# An antibody Fv against a helix-turn-helix DNA binding domain protein

The site on this helix-turn-helix DNA binding domain protein posed a mixed chemical problem. Its helices set carboxylates beside aromatic and aliphatic side chains, while its C-terminal loop offered exposed backbone and a tyrosine. A binder had to cover the nonpolar surface without stranding the polar groups.

Target sequence: MMIDPQTRSLTDAGFNLADKIDEWLDGHAGLHAPSTIARGVKANTVEVWQVLQWLEREVMVDADGNGRLRKYGARMSHCYAR

Starting Fv: VH: EVKLLESGPGLVQPSQTLSLTCTVSGFSLTNHVVSWVRQPPGKGLEWIAAIFPDGGTDYNSALKSRLSINRDTSKSQVFLKMNSLQTEDTAIYFCTRDSIVSPLGYWGPGTMVTVSS VL: DIQMTQSPPSLSASLGDKVTITCQASQDIYDRLAWYQQKPGKAPRQLIRYAAHRMLGTPSRFSGSGSGRDFSFSISNVASEDIASYYCLQFYGLLTFGAGTKLEIK

This is the structural model for those sequences.
Amino acid sequence: MMIDPQTRSLTDAGFNLADKIDEWLDGHAGLHAPSTIARGVKANTVEVWQVLQWLEREVMVDADGNGRLRKYGARMSHCYAR
Amino acid sequence: EVKLLESGPGLVQPSQTLSLTCTVSGFSLTNHVVSWVRQPPGKGLEWIAAIFPDGGTDYNSALKSRLSINRDTSKSQVFLKMNSLQTEDTAIYFCTRDSIVSPLGYWGPGTMVTVSS
Amino acid sequence: DIQMTQSPPSLSASLGDKVTITCQASQDIYDRLAWYQQKPGKAPRQLIRYAAHRMLGTPSRFSGSGSGRDFSFSISNVASEDIASYYCLQFYGLLTFGAGTKLEIK
């Protein structure tokens, strides 16, 4: 639903949830568990976790912690130049 | 609600320096990328500069030697300076913010800059 | 830098037509392409991100496809409110737009 199993990219629903997560993270400093973020955006925790993993692979969020304890927050650095 | 509003001098003379300000609200400059994009009358869009959450910057390669982008995060303002203006720099200048998954998601209304002798 | 070649520069359609606009990148940009609509006198609006994914609020008659270097954007059932200029943007590297396509109604 949030991740296309063949392409491993976000679906339209996944991108829309990413926008909601972004809005929530902007208002909440630091790193947060997927369950905390899911309550904040009023969405399913597993779906939020799937989107956060994709955002992390794309280097769009900061993350720390091991396994199921991993927490996520707004990313502090970017550039367009490669 | 995310808002961006550009302000600038309107009319400037060739060889002068352009100074533009983008005032933002509804988000923190330390969390989101802000860019400047310009559009000459009747022509297409051209991305020109960006400033990132950590203060890093990127510039359009063709314009880089004339550009400087800076910000004052406490005032929620982003600044663009462009030196050595020519008539072909006449354009509407837009301020934009990225979304998390794609650039240039939010746009201000733009400000017209005319470079004329 | 990455060049984007957008075609056609202008296009005239009747209401109800399907129209297609293309962008070609000078190198592989994978799926890092977005499409924007700009109505006369207004700021651009992002319609599609990651080549094919509609923004919330983008009508389903707008679609995008492609990857690598070749991308297409289509409007099915063209309506009067679709009169605008359309631009692709690559975001694999330093941001570059296509030259734009002006859509007019006959």
């Amino acid at each position: 639903m949030m991740i296309d199993p063949q392409t491993r990219s976000l679906t339209d629903a996944g991108f829309n949830l990413a926008d909601k997560i972004d809005e929530w993270l902007d208002g909440h400093a630091g790193l947060h568990a997927p369950s905390t973020i899911a309550r904040g955006v009023k969405a399913n925790t597993v779906e939020v976790w799937q989107v956060l993993q994709w955002l992390e692979r794309e280097v769009m969020v900061d993350a720390d912690g091991n396994g199921r304890l991993r927490k996520y927050g707004a990313r502090m650095s970017h550039c367009y130049a490669r | 609600e995310v808002k961006l509003l550009e302000s600038g001098p309107g009319l400037v003379q060739p060889s002068q320096t352009l100074s533009l300000t983008c005032t933002v609200s509804g988000f923190s400059l330390t969390n989101h990328v802000v860019s400047w994009v310009r559009q000459p009358p009747g022509k297409g869009l051209e991305w020109i500069a960006a400033i990132f959450p950590d203060g890093g910057t990127d510039y359009n390669s063709a314009l880089k030697s004339r550009l400087s982008i800076n910000r004052d995060t406490s005032k929620s303002q982003v600044f663009l300076k462009m030196n050595s203006l020519q008539t072909e720099d006449t354009a509407i200048y837009f301020c934009t913010r990225d979304s998390i998954v794609s650039p240039l998601g939010y746009w201000g209304p733009g400000t017209m800059v005319t470079v004329s002798s | 830098d990455i060049q984007m070649t957008q075609s056609p520069p202008s296009l005239s359609a009747s209401l109800g037509d399907k129209v297609t606009i293309t962008c070609q990148a000078s190198q592989d940009i994978y799926d890092r392409l977005a499409w924007y609509q700009q109505k006369p006198g207004k700021a651009p609006r992002q319609l599609i991100r990651y080549a094919a994914h509609r923004m919330l609020g983008t009508p389903s008659r707008f679609s995008g496809s492609g990857s690598g270097r070749d991308f297409s954007f289509s409007i099915s059932n063209v309506a009067s409110e679709d009169i605008a200029s359309y631009y692709c943007l690559q975001f694999y590297g330093l941001l570059t737009f296509g030259a734009g396509t002006k859509l007019e109604i006959k």

All structures and binding effects described here were computed, and none was measured at the bench. Binder residues carry H: or L: for the heavy or light chain, target residues have no prefix, and numbering runs sequentially along each chain. Each candidate was made from, and compared with, the parent sequence, meaning the best design up to that point.

## H:Phe27Trp and H:Ile100Gln

This pair left predicted affinity about the same. In CDR-H3, H:Ile100 had rested against Ala18, Asp22 and Leu55, with a backbone hydrogen bond to Asp22; glutamine lay against Met60 instead. H:Arg97 switched its salt bridge from Asp22 to Glu23, and either ring at H:27 only grazed Asp26. The parent sequence was kept.

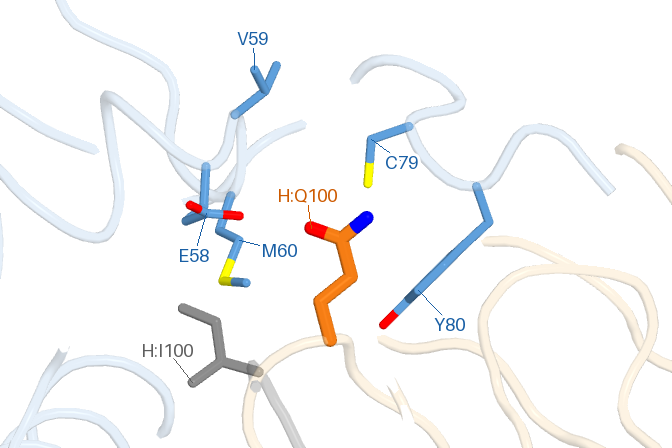
H:Ile100Gln near Glu58, Val59, Met60, Cys79 and Tyr80, with the old binder overlaid on the new pose, the old side chain gray, the new orange and target residues blue. The close-ups each come from a single predicted structure, whose polar contacts are dashed; a bond that most other predictions lack is treated as absent in the text.

## L:Tyr92Asp

Predicted affinity was essentially unchanged. Aspartate gave up this CDR-L3 tyrosine's side-chain contact with Arg82 but retained the backbone hydrogen bond, suggesting that the ring contributed little. The mutation was not adopted.

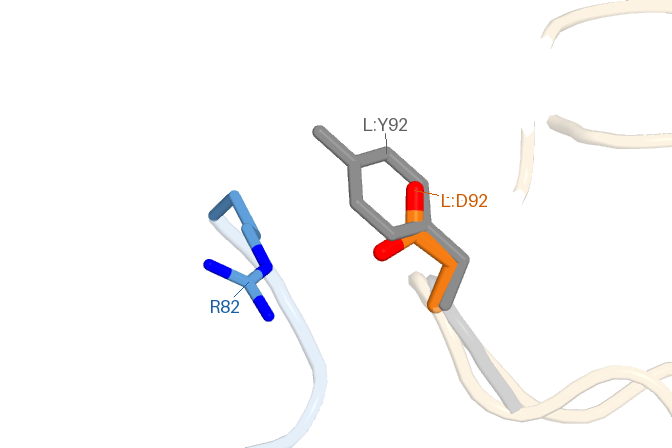
L:Tyr92Asp beside Arg82.

## H:Val33Trp and H:Ile100Leu

The candidate matched the parent sequence in predicted affinity and did not replace it. Tryptophan in CDR-H1 reached Tyr80 as well as His78, but H:Trp47 and H:Asp58 lost interactions with the target's C-terminal loop. Leucine, like glutamine earlier, settled against Met60. Gains and losses apparently cancelled.

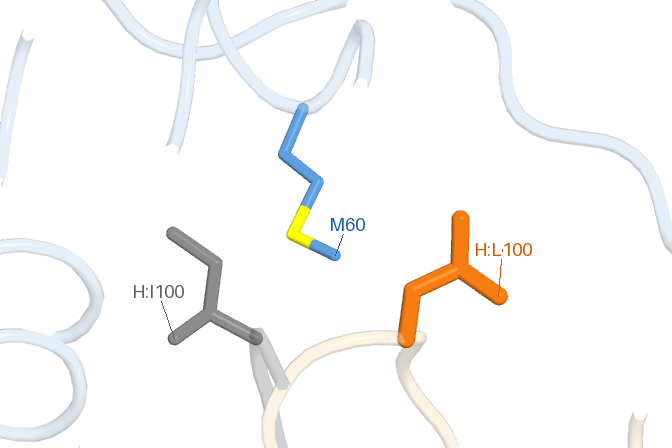
H:Ile100Leu beside Met60, with the old binder overlaid on the new pose.

## H:Ser35Leu and L:Tyr92Phe

No clear change in predicted affinity followed. Leucine in CDR-H1 met Tyr80 more fully than serine had, but H:Trp47 and H:Ala50 lost touch with that ring, so the added bulk seemed merely to exchange contacts. The backbone bond from L:92 moved from Arg82 to Ala81. Neither mutation was retained.

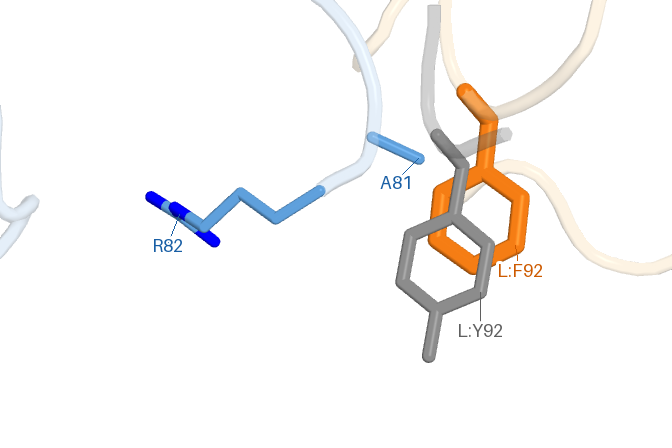
L:Tyr92Phe with Ala81 and Arg82.

## L:His53Phe and L:Tyr92Phe

Predicted affinity was far lower, and the complex could not be modelled reliably. In CDR-L2, L:His53 had touched Thr11 and Phe15 and hydrogen-bonded to Asp12, a bond that a phenyl ring cannot supply. Because L:Tyr92Phe had been tolerated in another pairing, losing the histidine was the likelier cause.

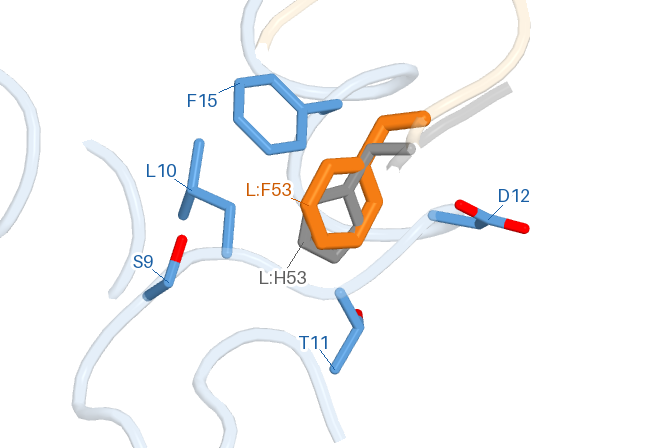
L:His53Phe near Ser9, Leu10, Thr11, Asp12 and Phe15.

## H:Asp54Asn and L:Tyr50Ser

These mutations gave a much lower predicted affinity, with no dependable binding geometry. H:Asp54 in CDR-H2 had bonded to Met76 through its backbone, which asparagine could also do. L:Tyr50 in CDR-L2 had leaned on Phe15 and Trp54, an aromatic surface that serine seemed too small to cover.

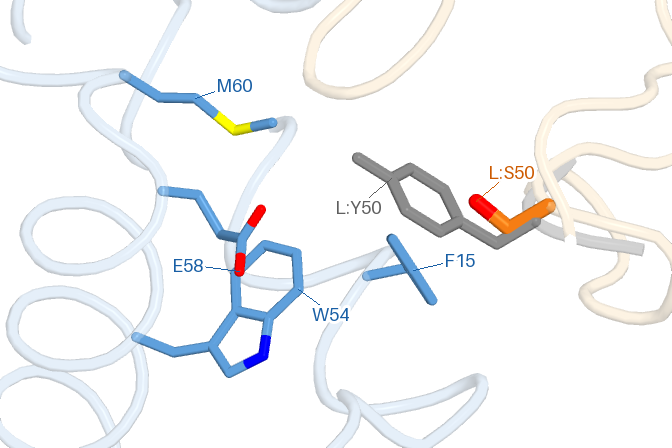
L:Tyr50Ser near Phe15, Trp54, Glu58 and Met60.

## L:Tyr50Thr

On its own, this mutation made predicted affinity far lower and left the binder's placement uncertain. That isolated the importance of L:Tyr50: a short hydroxyl-bearing side chain presumably could not replace a broad ring against Phe15 and Trp54.

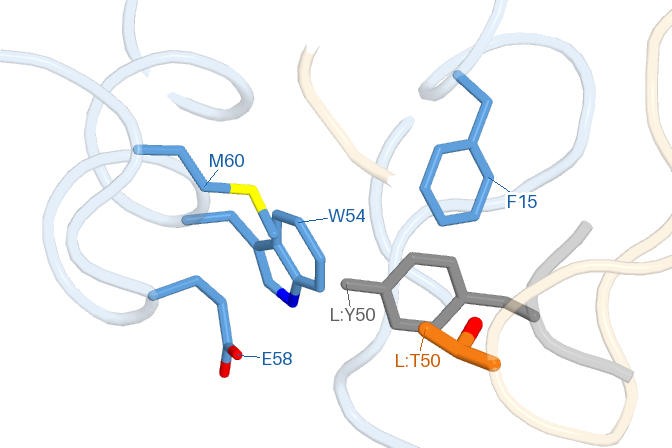
L:Tyr50Thr near Phe15, Trp54, Glu58 and Met60.

## L:Arg49Val

Predicted affinity fell steeply, and no trustworthy complex emerged. Although a framework residue, L:Arg49 had lain against Phe15, hydrogen-bonded to Asn16 and formed a salt bridge with Asp19. Valine had neither the reach nor the charge for that role.

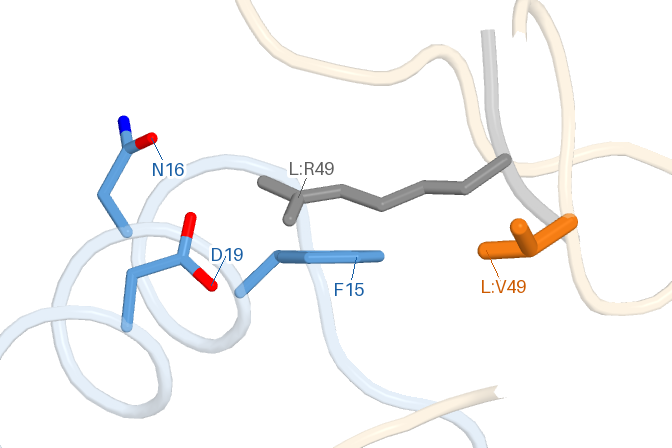
L:Arg49Val with Phe15, Asn16 and Asp19.

## H:Pro53Ser and L:Tyr50Ser

The pair was lower in predicted affinity. Serine in CDR-H2 bonded to the Ser77 backbone, whereas proline had only brushed Arg75 and Met76, but the H:Asp54 bond to Met76 disappeared. L:Ser50 kept Phe15 and lost Trp54, again pointing to the missing ring. The starting Fv remained the parent sequence.

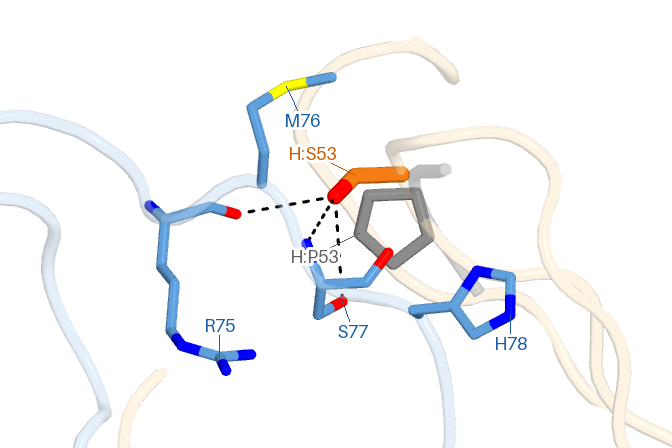
H:Pro53Ser near Arg75, Met76, Ser77 and His78.

## H:His32Arg

Predicted affinity was higher with this mutation. The CDR-H1 histidine had hydrogen-bonded to Asp22 and touched Asp26; arginine formed salt bridges with both and bonded to the Asp22 backbone. H:Arg97 also gained Asp26, although the H:Asn31–Asp26 and L:Arg49–Asn16 hydrogen bonds were lost. A long cation plausibly suited carboxylates one helical turn apart. This candidate became the parent sequence.

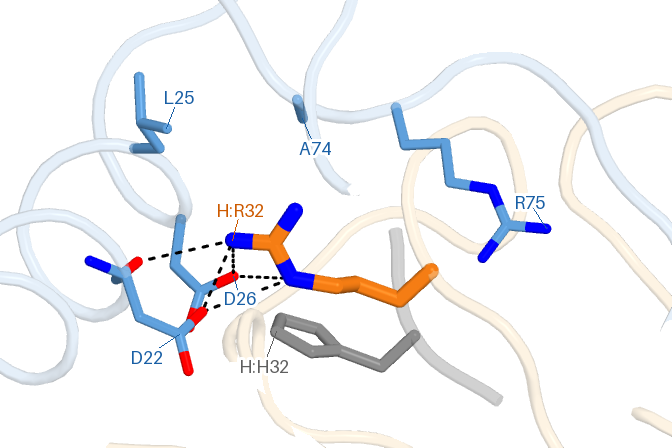
H:His32Arg with Asp22, Leu25, Asp26, Ala74 and Arg75.

## L:Arg49Pro

The substitution sent predicted affinity far lower. Proline made no persistent contact with the target, forfeiting Phe15 and the Asp19 salt bridge, and L:His53 slipped off Thr11. Its constrained backbone may also have disturbed the approach to CDR-L2.

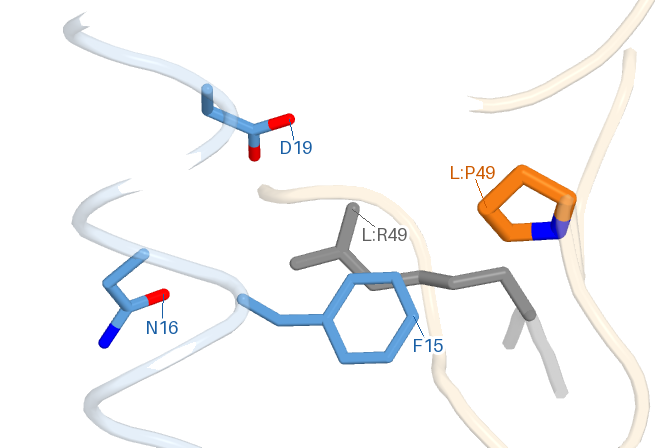
L:Arg49Pro near Phe15, Asn16 and Asp19.

## L:Arg49Lys and L:Leu56Thr

Predicted affinity came out lower. Lysine preserved the Phe15 contact and Asp19 salt bridge, and threonine in CDR-L2 hydrogen-bonded to Asn16, which leucine had hardly reached. L:His53 lost Thr11, but the contacts did not clearly explain the decline. Arginine's flat guanidinium may have suited the site better, though the pairing left this unresolved.

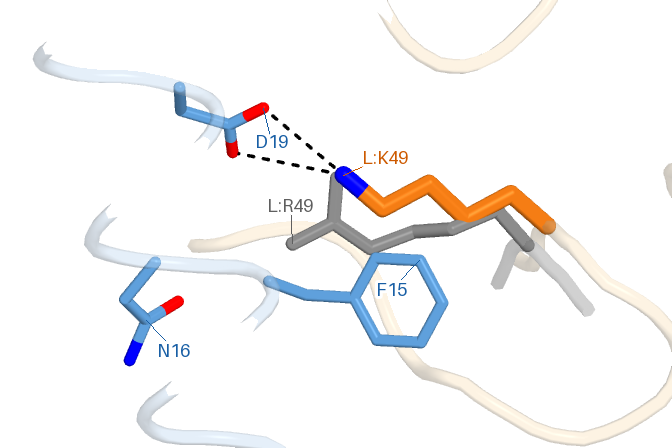
L:Arg49Lys with Phe15, Asn16 and Asp19.

## H:Asp58Glu and L:His53Arg

Together these made predicted affinity much lower. In CDR-H2, H:Asp58 had bonded to the backbone of Tyr80 and Ala81; the longer glutamate lost those bonds and only skimmed His78. H:Trp47 and H:Pro103 also left Tyr80. L:Arg53 gained an Asp12 salt bridge and a Leu10 backbone bond, which apparently could not compensate.

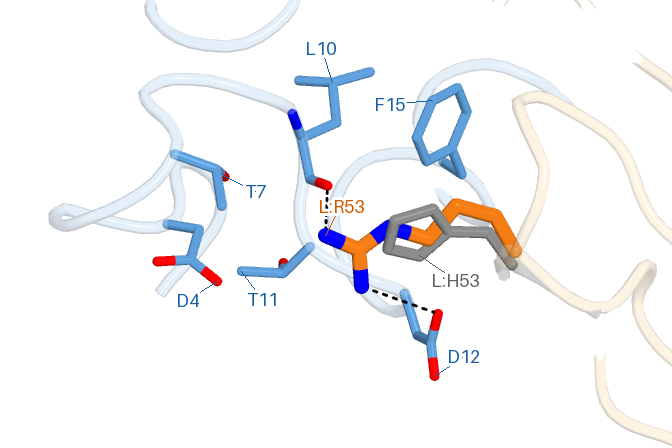
L:His53Arg with Asp4, Thr7, Leu10, Thr11, Asp12 and Phe15.

## L:Arg32Phe and L:Leu95Gln

The result was a lower predicted affinity. Phenylalanine in CDR-L1 removed a potential repulsion from Arg82, but also the salt bridge to Glu58. Glutamine in CDR-L3 still touched Tyr80, though with a more polar side chain, and H:Pro103 lost that ring. Either change could have been responsible.

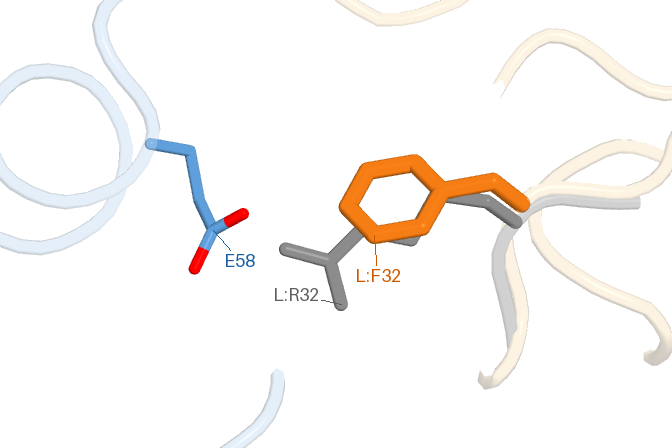
L:Arg32Phe beside Glu58.

## L:His53Arg and L:Leu94Gly

Predicted affinity was far lower than for the parent sequence. Arginine formed salt bridges with Asp4 and Asp12 but left Thr11. Glycine removed the CDR-L3 side chain covering Tyr80 and Ala81, while H:Ala50 and H:Asp58 lost interactions with Tyr80. Both L:His53Arg candidates had also weakened the Tyr80 pocket, so arginine's own effect remained unknown.

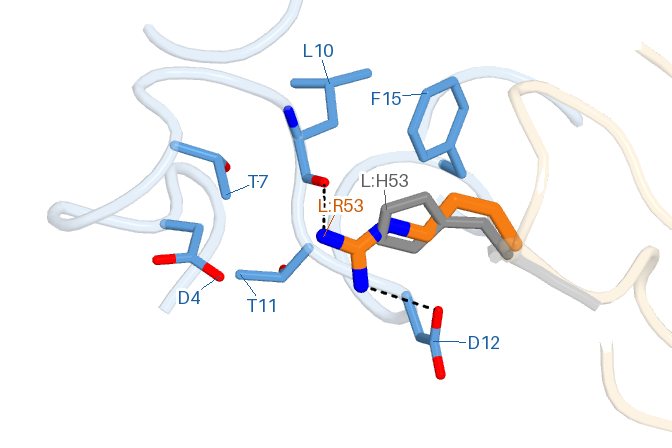
L:His53Arg near Asp4, Thr7, Leu10, Thr11, Asp12 and Phe15.

## H:Asp54Leu and L:Arg49Leu

This combination had lower predicted affinity. H:Leu54 touched Met76 and His78 but lacked the backbone bond to Met76. L:Leu49 lost Asp19 and scarcely reached Phe15, while L:His53 let go of Thr11 and Asp12. Nonpolar bulk seemed a poor substitute for these directional interactions.

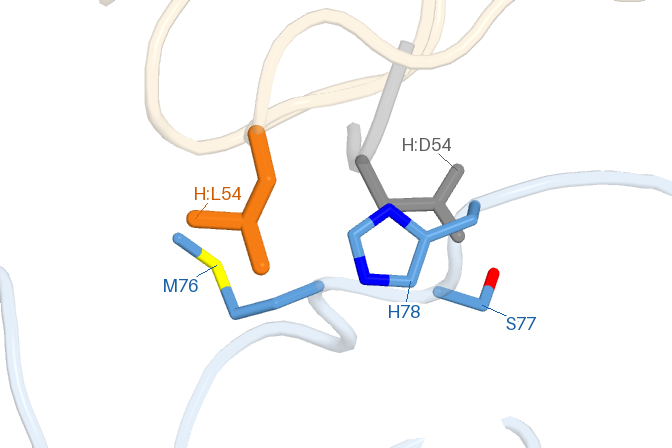
H:Asp54Leu with Met76, Ser77 and His78.

## H:Asn31Gln and H:Pro53Gly

Higher predicted affinity resulted. The longer glutamine in CDR-H1 kept Ala74 and also reached Ala29. Glycine replaced proline's nonpolar contact with Met76 by a backbone-to-backbone hydrogen bond, perhaps helped by its flexibility and free amide hydrogen. Their contributions could not be separated, and both entered the parent sequence.

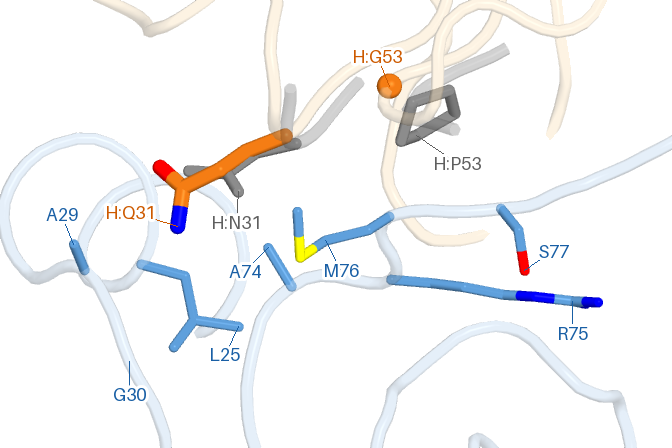
H:Asn31Gln and H:Pro53Gly near Leu25, Ala29, Gly30, Ala74, Arg75, Met76 and Ser77.

## H:Asp54Asn and L:Asp31Gln

With these mutations, predicted affinity was higher, and both were carried forward. Asparagine kept the Met76 backbone bond and Ser77 contact and nestled against Met76 as well. L:31 in CDR-L1 remained peripheral, near Ser9. Elsewhere, H:Gln31 bonded to the Gly30 backbone and H:Ile100 reached Ile21. Shedding negative charge near an acidic site may have helped, but neither mutation was tested alone. The earlier decline with H:Asp54Asn now seemed more attributable to L:Tyr50Ser.

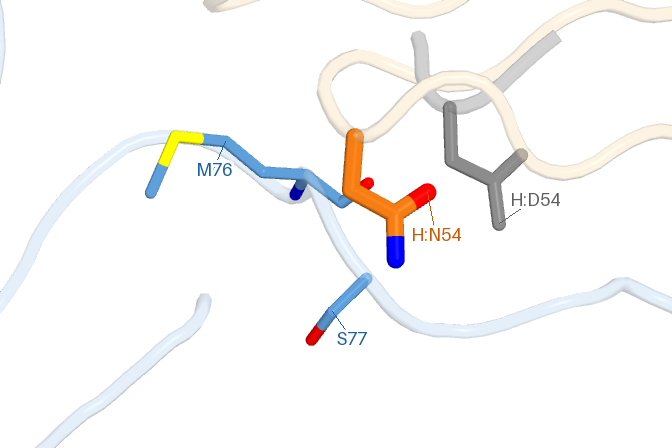
H:Asp54Asn with Met76 and Ser77.

## The resulting Fv and the preferences of the site

The best design combined H:Asn31Gln, H:His32Arg, H:Pro53Gly, H:Asp54Asn and L:Asp31Gln. Its predicted affinity was far higher than that of the starting Fv, and its interface was modelled with confidence.

Final Fv: VH: EVKLLESGPGLVQPSQTLSLTCTVSGFSLTQRVVSWVRQPPGKGLEWIAAIFGNGGTDYNSALKSRLSINRDTSKSQVFLKMNSLQTEDTAIYFCTRDSIVSPLGYWGPGTMVTVSS VL: DIQMTQSPPSLSASLGDKVTITCQASQDIYQRLAWYQQKPGKAPRQLIRYAAHRMLGTPSRFSGSGSGRDFSFSISNVASEDIASYYCLQFYGLLTFGAGTKLEIK

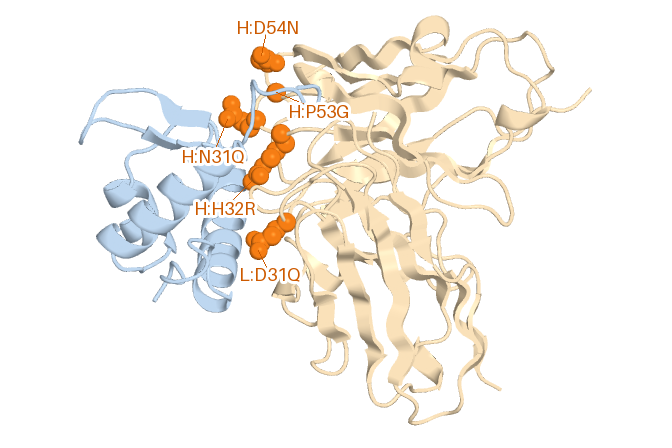
The final complex, with the target pale blue, the binder pale orange and side chains that differ from the start as orange spheres.

Along the acidic helices, the predictions favored long cations: H:Arg32 and H:Arg97 at Asp22 and Asp26, L:Arg49 at Asp19 and, less certainly, L:Arg32 at Glu58. Beside them, they favored an aromatic ring at L:50 against Phe15 and Trp54, and retaining L:His53, which both touched Phe15 and bonded to Asp12.

At the C-terminal loop, they favored enclosing Tyr80 with H:Trp47, H:Phe52, L:Leu94 and L:Leu95, with the short H:Asp58 bonding to its backbone. H:Gly53 and H:Asn54 paired with the Met76 backbone, and H:Gln31 reached Ala29 and Gly30, although each arrived with a second mutation. H:100 and L:92 appeared more tolerant.

The changes to avoid, on these predictions, were shrinking L:Tyr50, replacing L:Arg49 and loosening the Tyr80 pocket. New contacts elsewhere did not make up for those losses.